The starting design is a 69-residue helical minibinder that sits against a DUF4258 domain-containing protein from the DPANN group.

Target: MDLEKLKKRLSAYKKEDIIFTTHTKIRALARNMNLEEVRNNIINPEKLVFYREQKAENVDEEKYECYFAYSENHCHEYVLVLNRKIIIVTIIDINRNWQKIIQGLKK

Starting design: GEDMYPSKEAFIEELEELYRWAVRNNPRMARIVAAIIRLLRSVSGKREVRRAIREGYRIVRRLIDRFLQ

Computed backbone of the complex, before any changes:
């Protein structure tokens, strides 16, 4: 699946479809990440620059490690589980050159 | 972010991170989180630990959801 196809799929979800686990809420508060901003990045995914599929636990689920770029030295990483809804299981605020990180993942 | 509760030690580590934020941002939440950490450290036994984690998580979920409201 190419990047534009994933963006189109994410855009089809509504804001109400984005579910944060309690773990993710705790981490967001502790790290000063805004949950509404995360929600908006997912359903309006213009900042999505890279993804990598991960092994999902269930057959009906797809799991993606997604990178949303703000600038050369700032991006958000979310791990998304897609089904009827999207569950966010990890959020990371990356404040360094993320292009090097992504190049390492492409090997 | 799993759908299972963390181990006692992993949960305490997560709560300590939340506590450090709460001391600066919501002192009432900080006191409640600190009390949960103390409870978790005081319990032993497989059943008692599991119950303490479950109840601690319920309380924290309510605190977070009320704050984010």
């Amino acid at each position: 699946m190419d990047l534009e196809k994933l963006k189109k799929r994410l855009s089809a979800y509504k804001k109400e479809d984005i579910i944060f686990t309690t773990h993710t809420k705790i981490r967001a508060l502790a790290r000063n990440m805004n949950l509404e901003e995360v929600r908006n990045n997912i359903i309006n995914p213009e900042k999505l620059v890279f993804y990598r599929e991960q092994k999902a636990e269930n057959v009906d689920e797809e799991k993606y490690e997604c990178y949303f770029a703000y600038s050369e030295n700032h991006c958000h990483e979310y791990v998304l589980v897609l089904n009827r809804k999207i569950i966010i299981v990890t959020i990371i605020d990356i404040n360094r050159n993320w292009q090097k990180i992504i190049q390492g993942l492409k090997k | 972010g799993e759908d299972m509760y963390p181990s006692k030690e992993a949960f305490i580590e997560e709560l300590e991170e939340l506590y450090r934020w709460a001391v600066r941002n919501n002192p009432r939440m900080a006191r409640i989180v600190a009390a949960i950490i103390r409870l978790l450290r005081s319990v032993s036994g497989k059943r008692e630990v599991r119950r303490a984690i479950r109840e601690g998580y319920r309380i924290v979920r309510r605190l977070i959801d009320r704050f984010l409201q």

The binder's first and third helices meet one target helix. Binder residues Leu18, Trp21, Val60, Ile64 and Phe67 cover a nonpolar patch formed by the target's Ile26, Leu29 and Ala30. Around it, binder Glu14, Glu17 and Asp65 form salt bridges with target Arg27, Arg31 and Lys25, respectively. All structures and binding effects here are model predictions, not experimental findings.

Each step makes substitutions in the parent sequence, meaning the best binder so far.

## Step 1: Ile64Asp

What does Ile64Asp do in the binder's third helix?

Result: Predicted affinity decreases sharply. Isoleucine rests against target Lys25, Ile26 and Leu29, whereas the aspartate variant has no reliable placement. Burying a charge on this greasy surface is probably costly, and Ile64 stays.

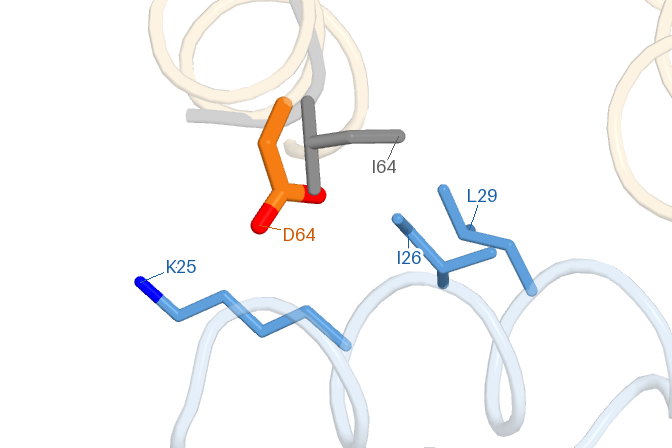
Ile64Asp overlaid on the parent's pose, with the old side chain gray, the new one orange, and target Lys25, Ile26 and Leu29 blue. Here and below, any dashes link polar atoms that lie close in one sampled model; the text goes by what most predictions agree on, which may be fewer bonds.

## Step 2: Ile64Val

How does Ile64Val fare at the same position?

Result: Predicted affinity is about unchanged, so the parent sequence stands. Valine, one carbon smaller, keeps target Lys25 and Leu29 but loses Ile26, while binder Leu68 gains contact with Leu29.

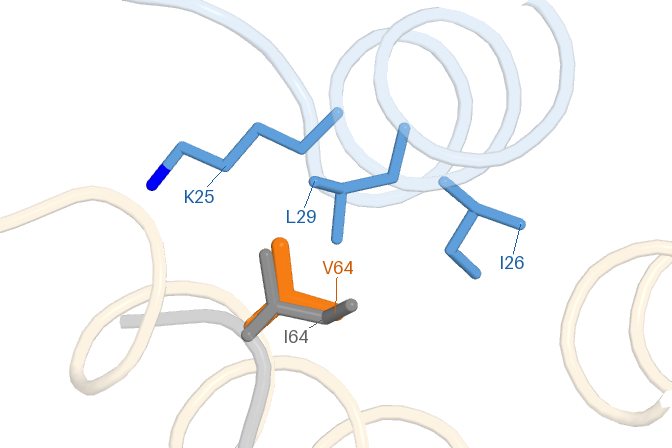
Ile64Val beside target Lys25, Ile26 and Leu29.

## Step 3: Arg61Trp

What follows when Arg61Trp puts an aromatic ring on the third helix?

Result: The variant is far less likely to bind, by the model, and is dropped. Arginine only grazes target Thr22, so its contacts do not explain why the tryptophan variant cannot be placed convincingly.

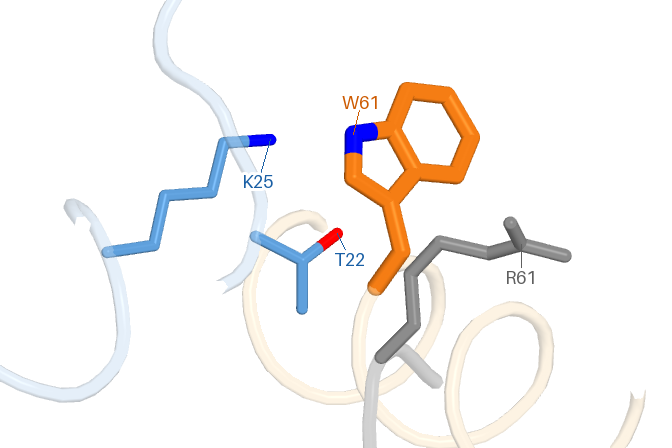
Arg61Trp near target Thr22 and Lys25.

## Step 4: Arg61Met

What about the flexible, uncharged side chain of Arg61Met?

Result: It is expected to hurt, and the binder's placement is again uncertain. Both replacements remove a positive charge, which may matter despite arginine's scant contact. Arg61 remains.

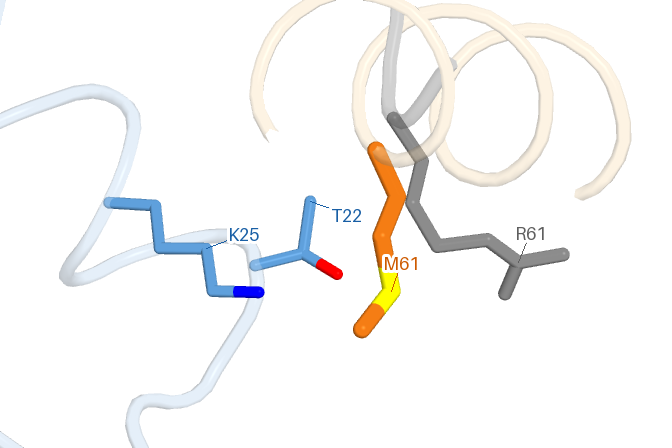
Arg61Met near target Thr22 and Lys25.

## Step 5: Glu2Tyr

What does Glu2Tyr do in the binder's N-terminal loop?

Result: It is predicted to strengthen binding and joins the parent sequence. Glutamate hardly reaches target His23, but tyrosine lies against target Glu57, Glu61, Val81, Ile87 and Val89, hydrogen-bonding to that Glu61. A ring with a polar tip seems suited to this mixed surface. Binder Asp3 also gains target Thr21, while binder Leu18 and Val60 lose target Leu29 and Ile26, respectively.

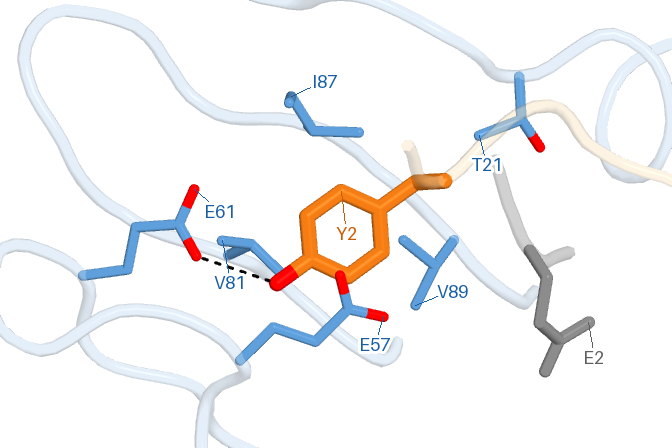
Glu2Tyr with target Thr21, Glu57, Glu61, Val81, Ile87 and Val89.

## Step 6: Asp65Glu

Asp65Glu lengthens an acidic side chain on the third helix, with what effect?

Result: Predicted affinity decreases, so Asp65 stays. Its salt bridge with target Lys25 gives way to a glancing contact, although binder Val60 regains target Ile26. The extra carbon may position the charge poorly.

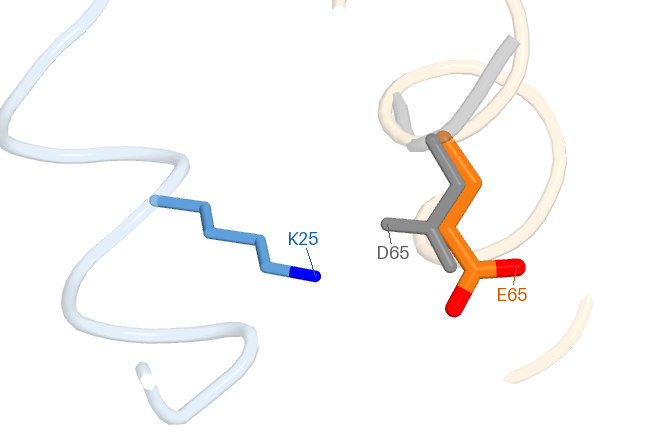
Asp65Glu beside target Lys25.

## Step 7: Glu14Leu and Asp65Thr

What happens when Glu14Leu and Asp65Thr remove two negative charges?

Result: The variant is about as likely to bind, by the model, and is not adopted. On the first helix, leucine loses the hydrogen bond to target His23 but touches His23, Ile26 and Arg27. Threonine gives up the bridge to target Lys25. New links elsewhere, including binder Glu17 to target Arg27 and binder Trp21 to target Asn32, may compensate.

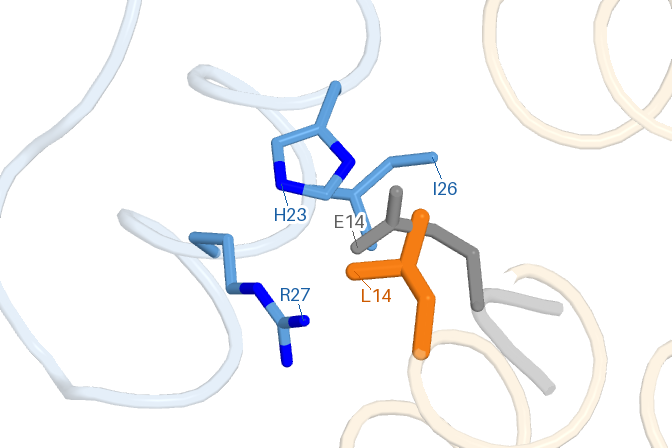
Glu14Leu with target His23, Ile26 and Arg27.

## Step 8: Asp3Glu and Leu68Val

How do Asp3Glu in the loop and Leu68Val on the third helix fare together?

Result: Predicted affinity holds roughly level, and neither is kept. Glutamate preserves the contact with target Thr21 and the hydrogen bond to Thr22's backbone, though it no longer packs against Thr22. Valine retains target Lys25 and adds Leu29 and Leu35.

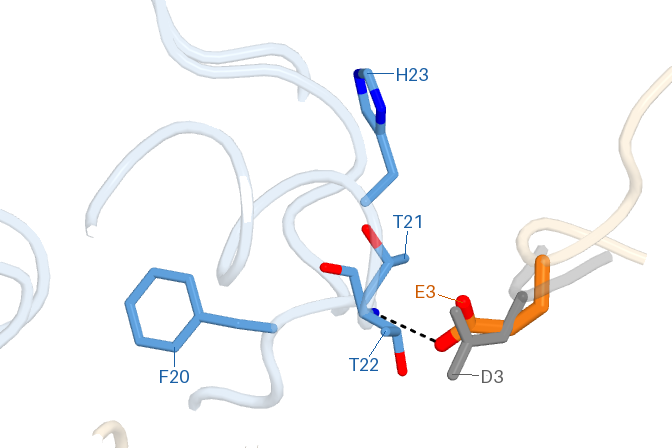
Asp3Glu with target Phe20, Thr21, Thr22 and His23.

## Step 9: Val60Ile

What does the extra carbon of Val60Ile do on the third helix?

Result: It is expected to make little difference, so Val60 stays. In this parent sequence, valine only brushes target Ile26, and isoleucine merely skims Thr22 and Ile26.

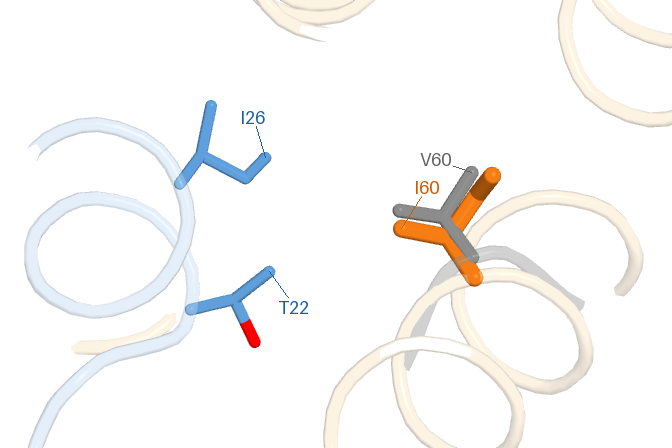
Val60Ile near target Thr22 and Ile26.

## Step 10: Trp21Tyr

Trp21Tyr exchanges aromatic rings on the first helix, so what follows?

Result: It is predicted to weaken binding and is set aside. Both rings cover target Leu29 and Ala30, but only tryptophan hydrogen-bonds to Leu29's backbone, a plausible reason for the difference.

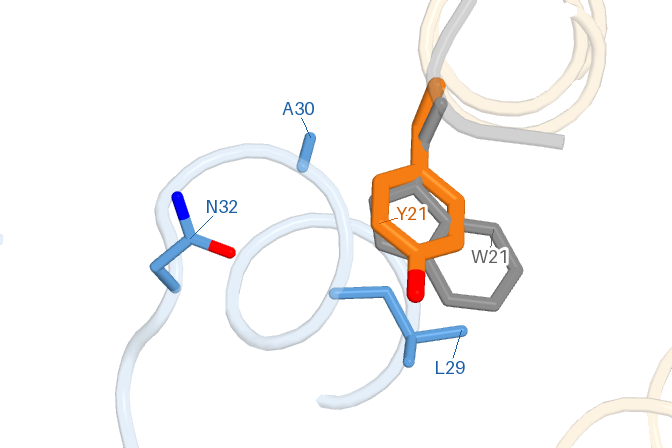
Trp21Tyr with target Leu29, Ala30 and Asn32.

## Step 11: Tyr5Gln

What is the effect of Tyr5Gln in the loop?

Result: The variant is less likely to bind, by the model, so Tyr5 remains. Tyrosine lightly touches target His23 and Ile26, while glutamine finds no lasting partner. Among other shifts, binder Tyr57 loses its hydrogen bond to target Thr22, so the effect may be indirect.

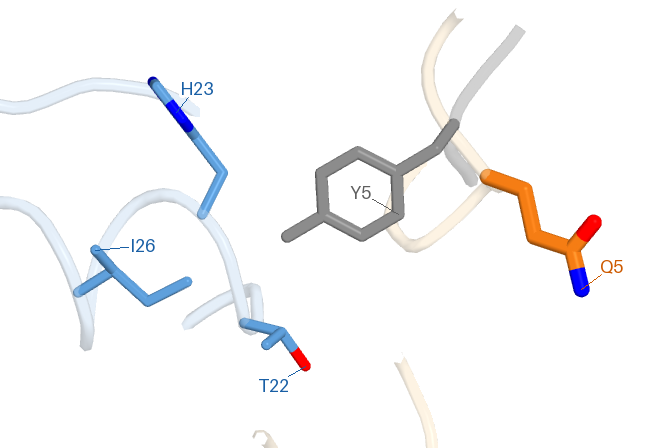
Tyr5Gln near target Thr22, His23 and Ile26.

## Step 12: Leu18Val and Asp65Tyr

What comes of pairing Leu18Val on the first helix with Asp65Tyr?

Result: The pair is expected to hurt greatly and is discarded. In the parent sequence, leucine meets target Ile26 and aspartate pairs with target Lys25, but the variant yields no dependable complex. Shorter reach, lost charge or added bulk could each contribute.

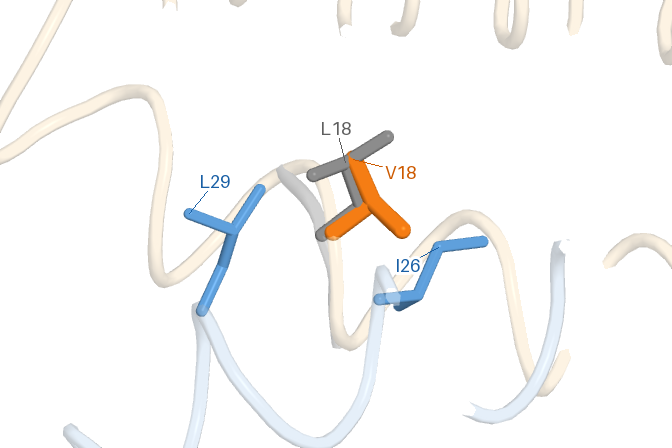
Leu18Val overlaid on the parent's pose, with target Ile26 and Leu29.

## Step 13: Asp3Thr

How does Asp3Thr fare in the loop?

Result: Predicted affinity decreases, and Asp3 is retained. Aspartate touches target Thr21 and Thr22 and hydrogen-bonds to the latter's backbone, whereas threonine makes no persistent contact. Binder Tyr2 also loses target Ile87, suggesting that an acidic residue here helps seat the loop.

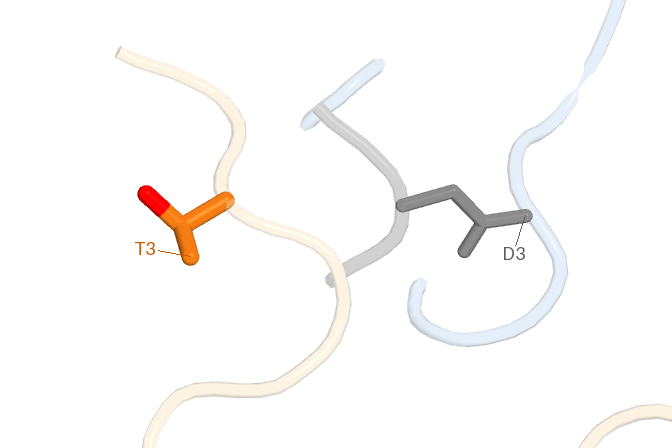
Asp3Thr, with the parent binder overlaid on the new pose.

## Step 14: Leu18Lys and Tyr57Arg

What happens when Leu18Lys and Tyr57Arg add two positive charges?

Result: Together they are predicted to weaken binding severely, and neither is kept. Leucine's packing against target Ile26 and tyrosine's hydrogen bond to target Thr22 give way to an uncertain placement. Charge beside the nonpolar patch may be unfavorable, but the two effects cannot be separated.

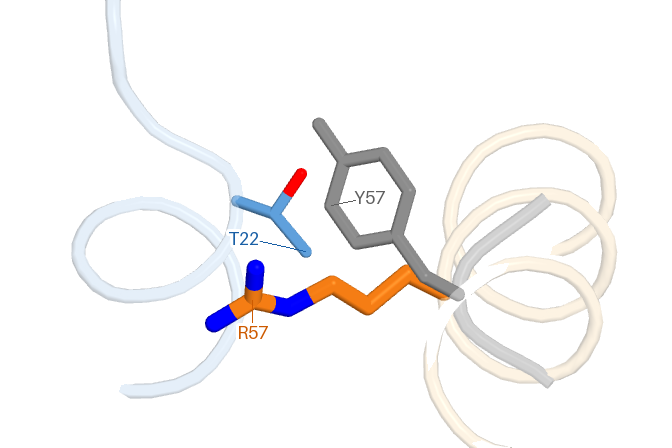
Tyr57Arg overlaid on the parent's pose, with target Thr22.

## Step 15: Ile64Arg and Leu68Asn

What do Ile64Arg and Leu68Asn do to the third helix?

Result: Predicted affinity decreases steeply, leaving the parent sequence unchanged. The original residues together cover target Lys25, Ile26 and Leu29, and the variant finds no convincing position. Lost nonpolar packing and repulsion from Lys25 are both plausible causes.

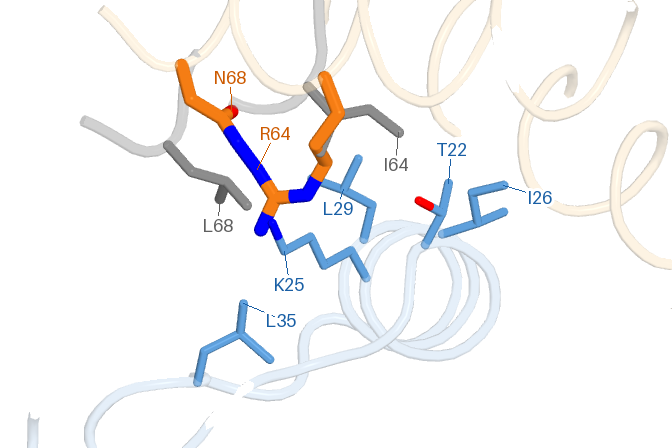
Ile64Arg and Leu68Asn with target Thr22, Lys25, Ile26, Leu29 and Leu35.

## Step 16: Glu14Asp and Ile64Val

What follows when Glu14Asp and Ile64Val each remove one carbon?

Result: The variant is far more likely to bind, by the model, and becomes the parent sequence. Aspartate keeps the hydrogen bond to target His23 and the packing against His23 and Ile26. Valine loses target Ile26, and binder Tyr2 gains a hydrogen bond to target Glu57's backbone. These modest shifts hardly explain so large a gain. Ile64Val alone is neutral in step 2, which points toward Asp14 or the combination, though that parent differs.

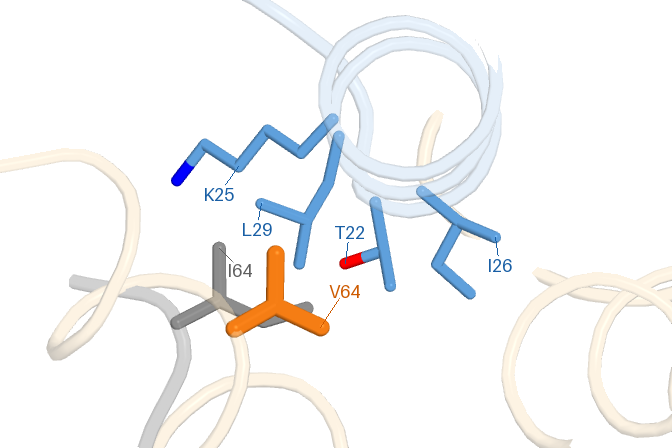
Ile64Val with target Thr22, Lys25, Ile26 and Leu29.

## Step 17: Trp21His

How does the smaller ring of Trp21His fare?

Result: It is expected to hurt, so Trp21 stays. Like tyrosine, histidine touches target Leu29 and Ala30 without the backbone hydrogen bond. Tryptophan probably offers both the surface and the properly placed donor.

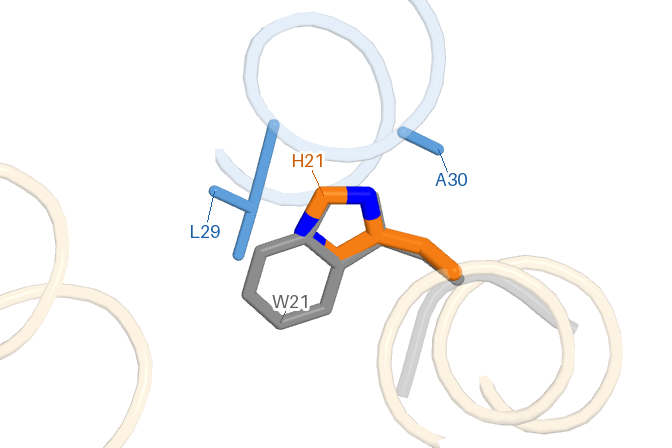
Trp21His beside target Leu29 and Ala30.

## Step 18: Tyr57Gln

What does Tyr57Gln do on the third helix?

Result: Predicted affinity increases, and the substitution is carried forward. Glutamine touches and hydrogen-bonds to target Thr22, as tyrosine does, and binder Tyr5 now also rests against Thr22. The slimmer side chain may leave the loop room to settle.

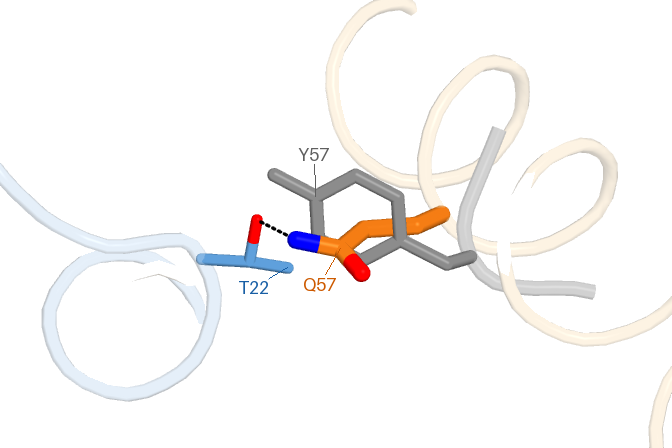
Tyr57Gln beside target Thr22.

## Step 19: Tyr2Trp and Asp14Gln

What comes of combining Tyr2Trp with Asp14Gln?

Result: The pair is predicted to weaken binding greatly and is dropped. Tyrosine's hydrogen bonds to target Glu57 and Glu61, and aspartate's to target His23, give way to an unreliable complex. A bulkier ring lacking the hydroxyl, a longer neutral side chain at position 14, or both may be responsible.

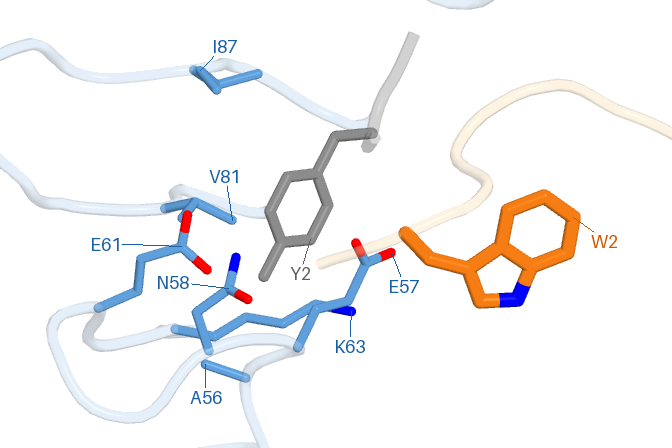
Tyr2Trp overlaid on the parent's pose, with target residues including Glu57, Glu61, Val81 and Ile87.

## What the predictions favor

The best design carries Glu2Tyr, Glu14Asp, Tyr57Gln and Ile64Val. By the model, it is far more likely to bind than the starting design, and its interface is confidently predicted.

Best design: GYDMYPSKEAFIEDLEELYRWAVRNNPRMARIVAAIIRLLRSVSGKREVRRAIREGQRIVRRLVDRFLQ

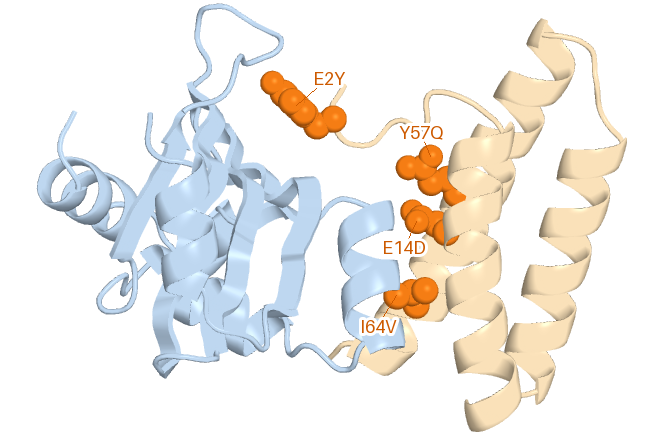
The whole complex, with the target pale blue, the binder pale orange and the substituted side chains as orange spheres.

The predictions favor a nonpolar center over target Ile26 and Leu29, supplied by binder Leu18, Val60, Val64, Phe67 and Leu68, with Trp21 adding a hydrogen bond to the target backbone. Around it they favor polar partners: binder Asp14 for target His23, Glu17 for target Arg31, Asp65 for target Lys25, and Gln57 and Arg61 for target Thr22. In the binder's loop, Tyr2 reaches a second patch around target Val81, Ile87 and Val89, while an acidic residue at position 3 and Tyr5 meet target Thr21 to His23.

The predictions disfavor charge at binder position 64, smaller rings at 21, nonpolar replacements at 61, glutamate at 65, threonine at 3 and glutamine at 5. Replacing Leu18 or Tyr2 also looks risky, although that evidence comes only from paired substitutions.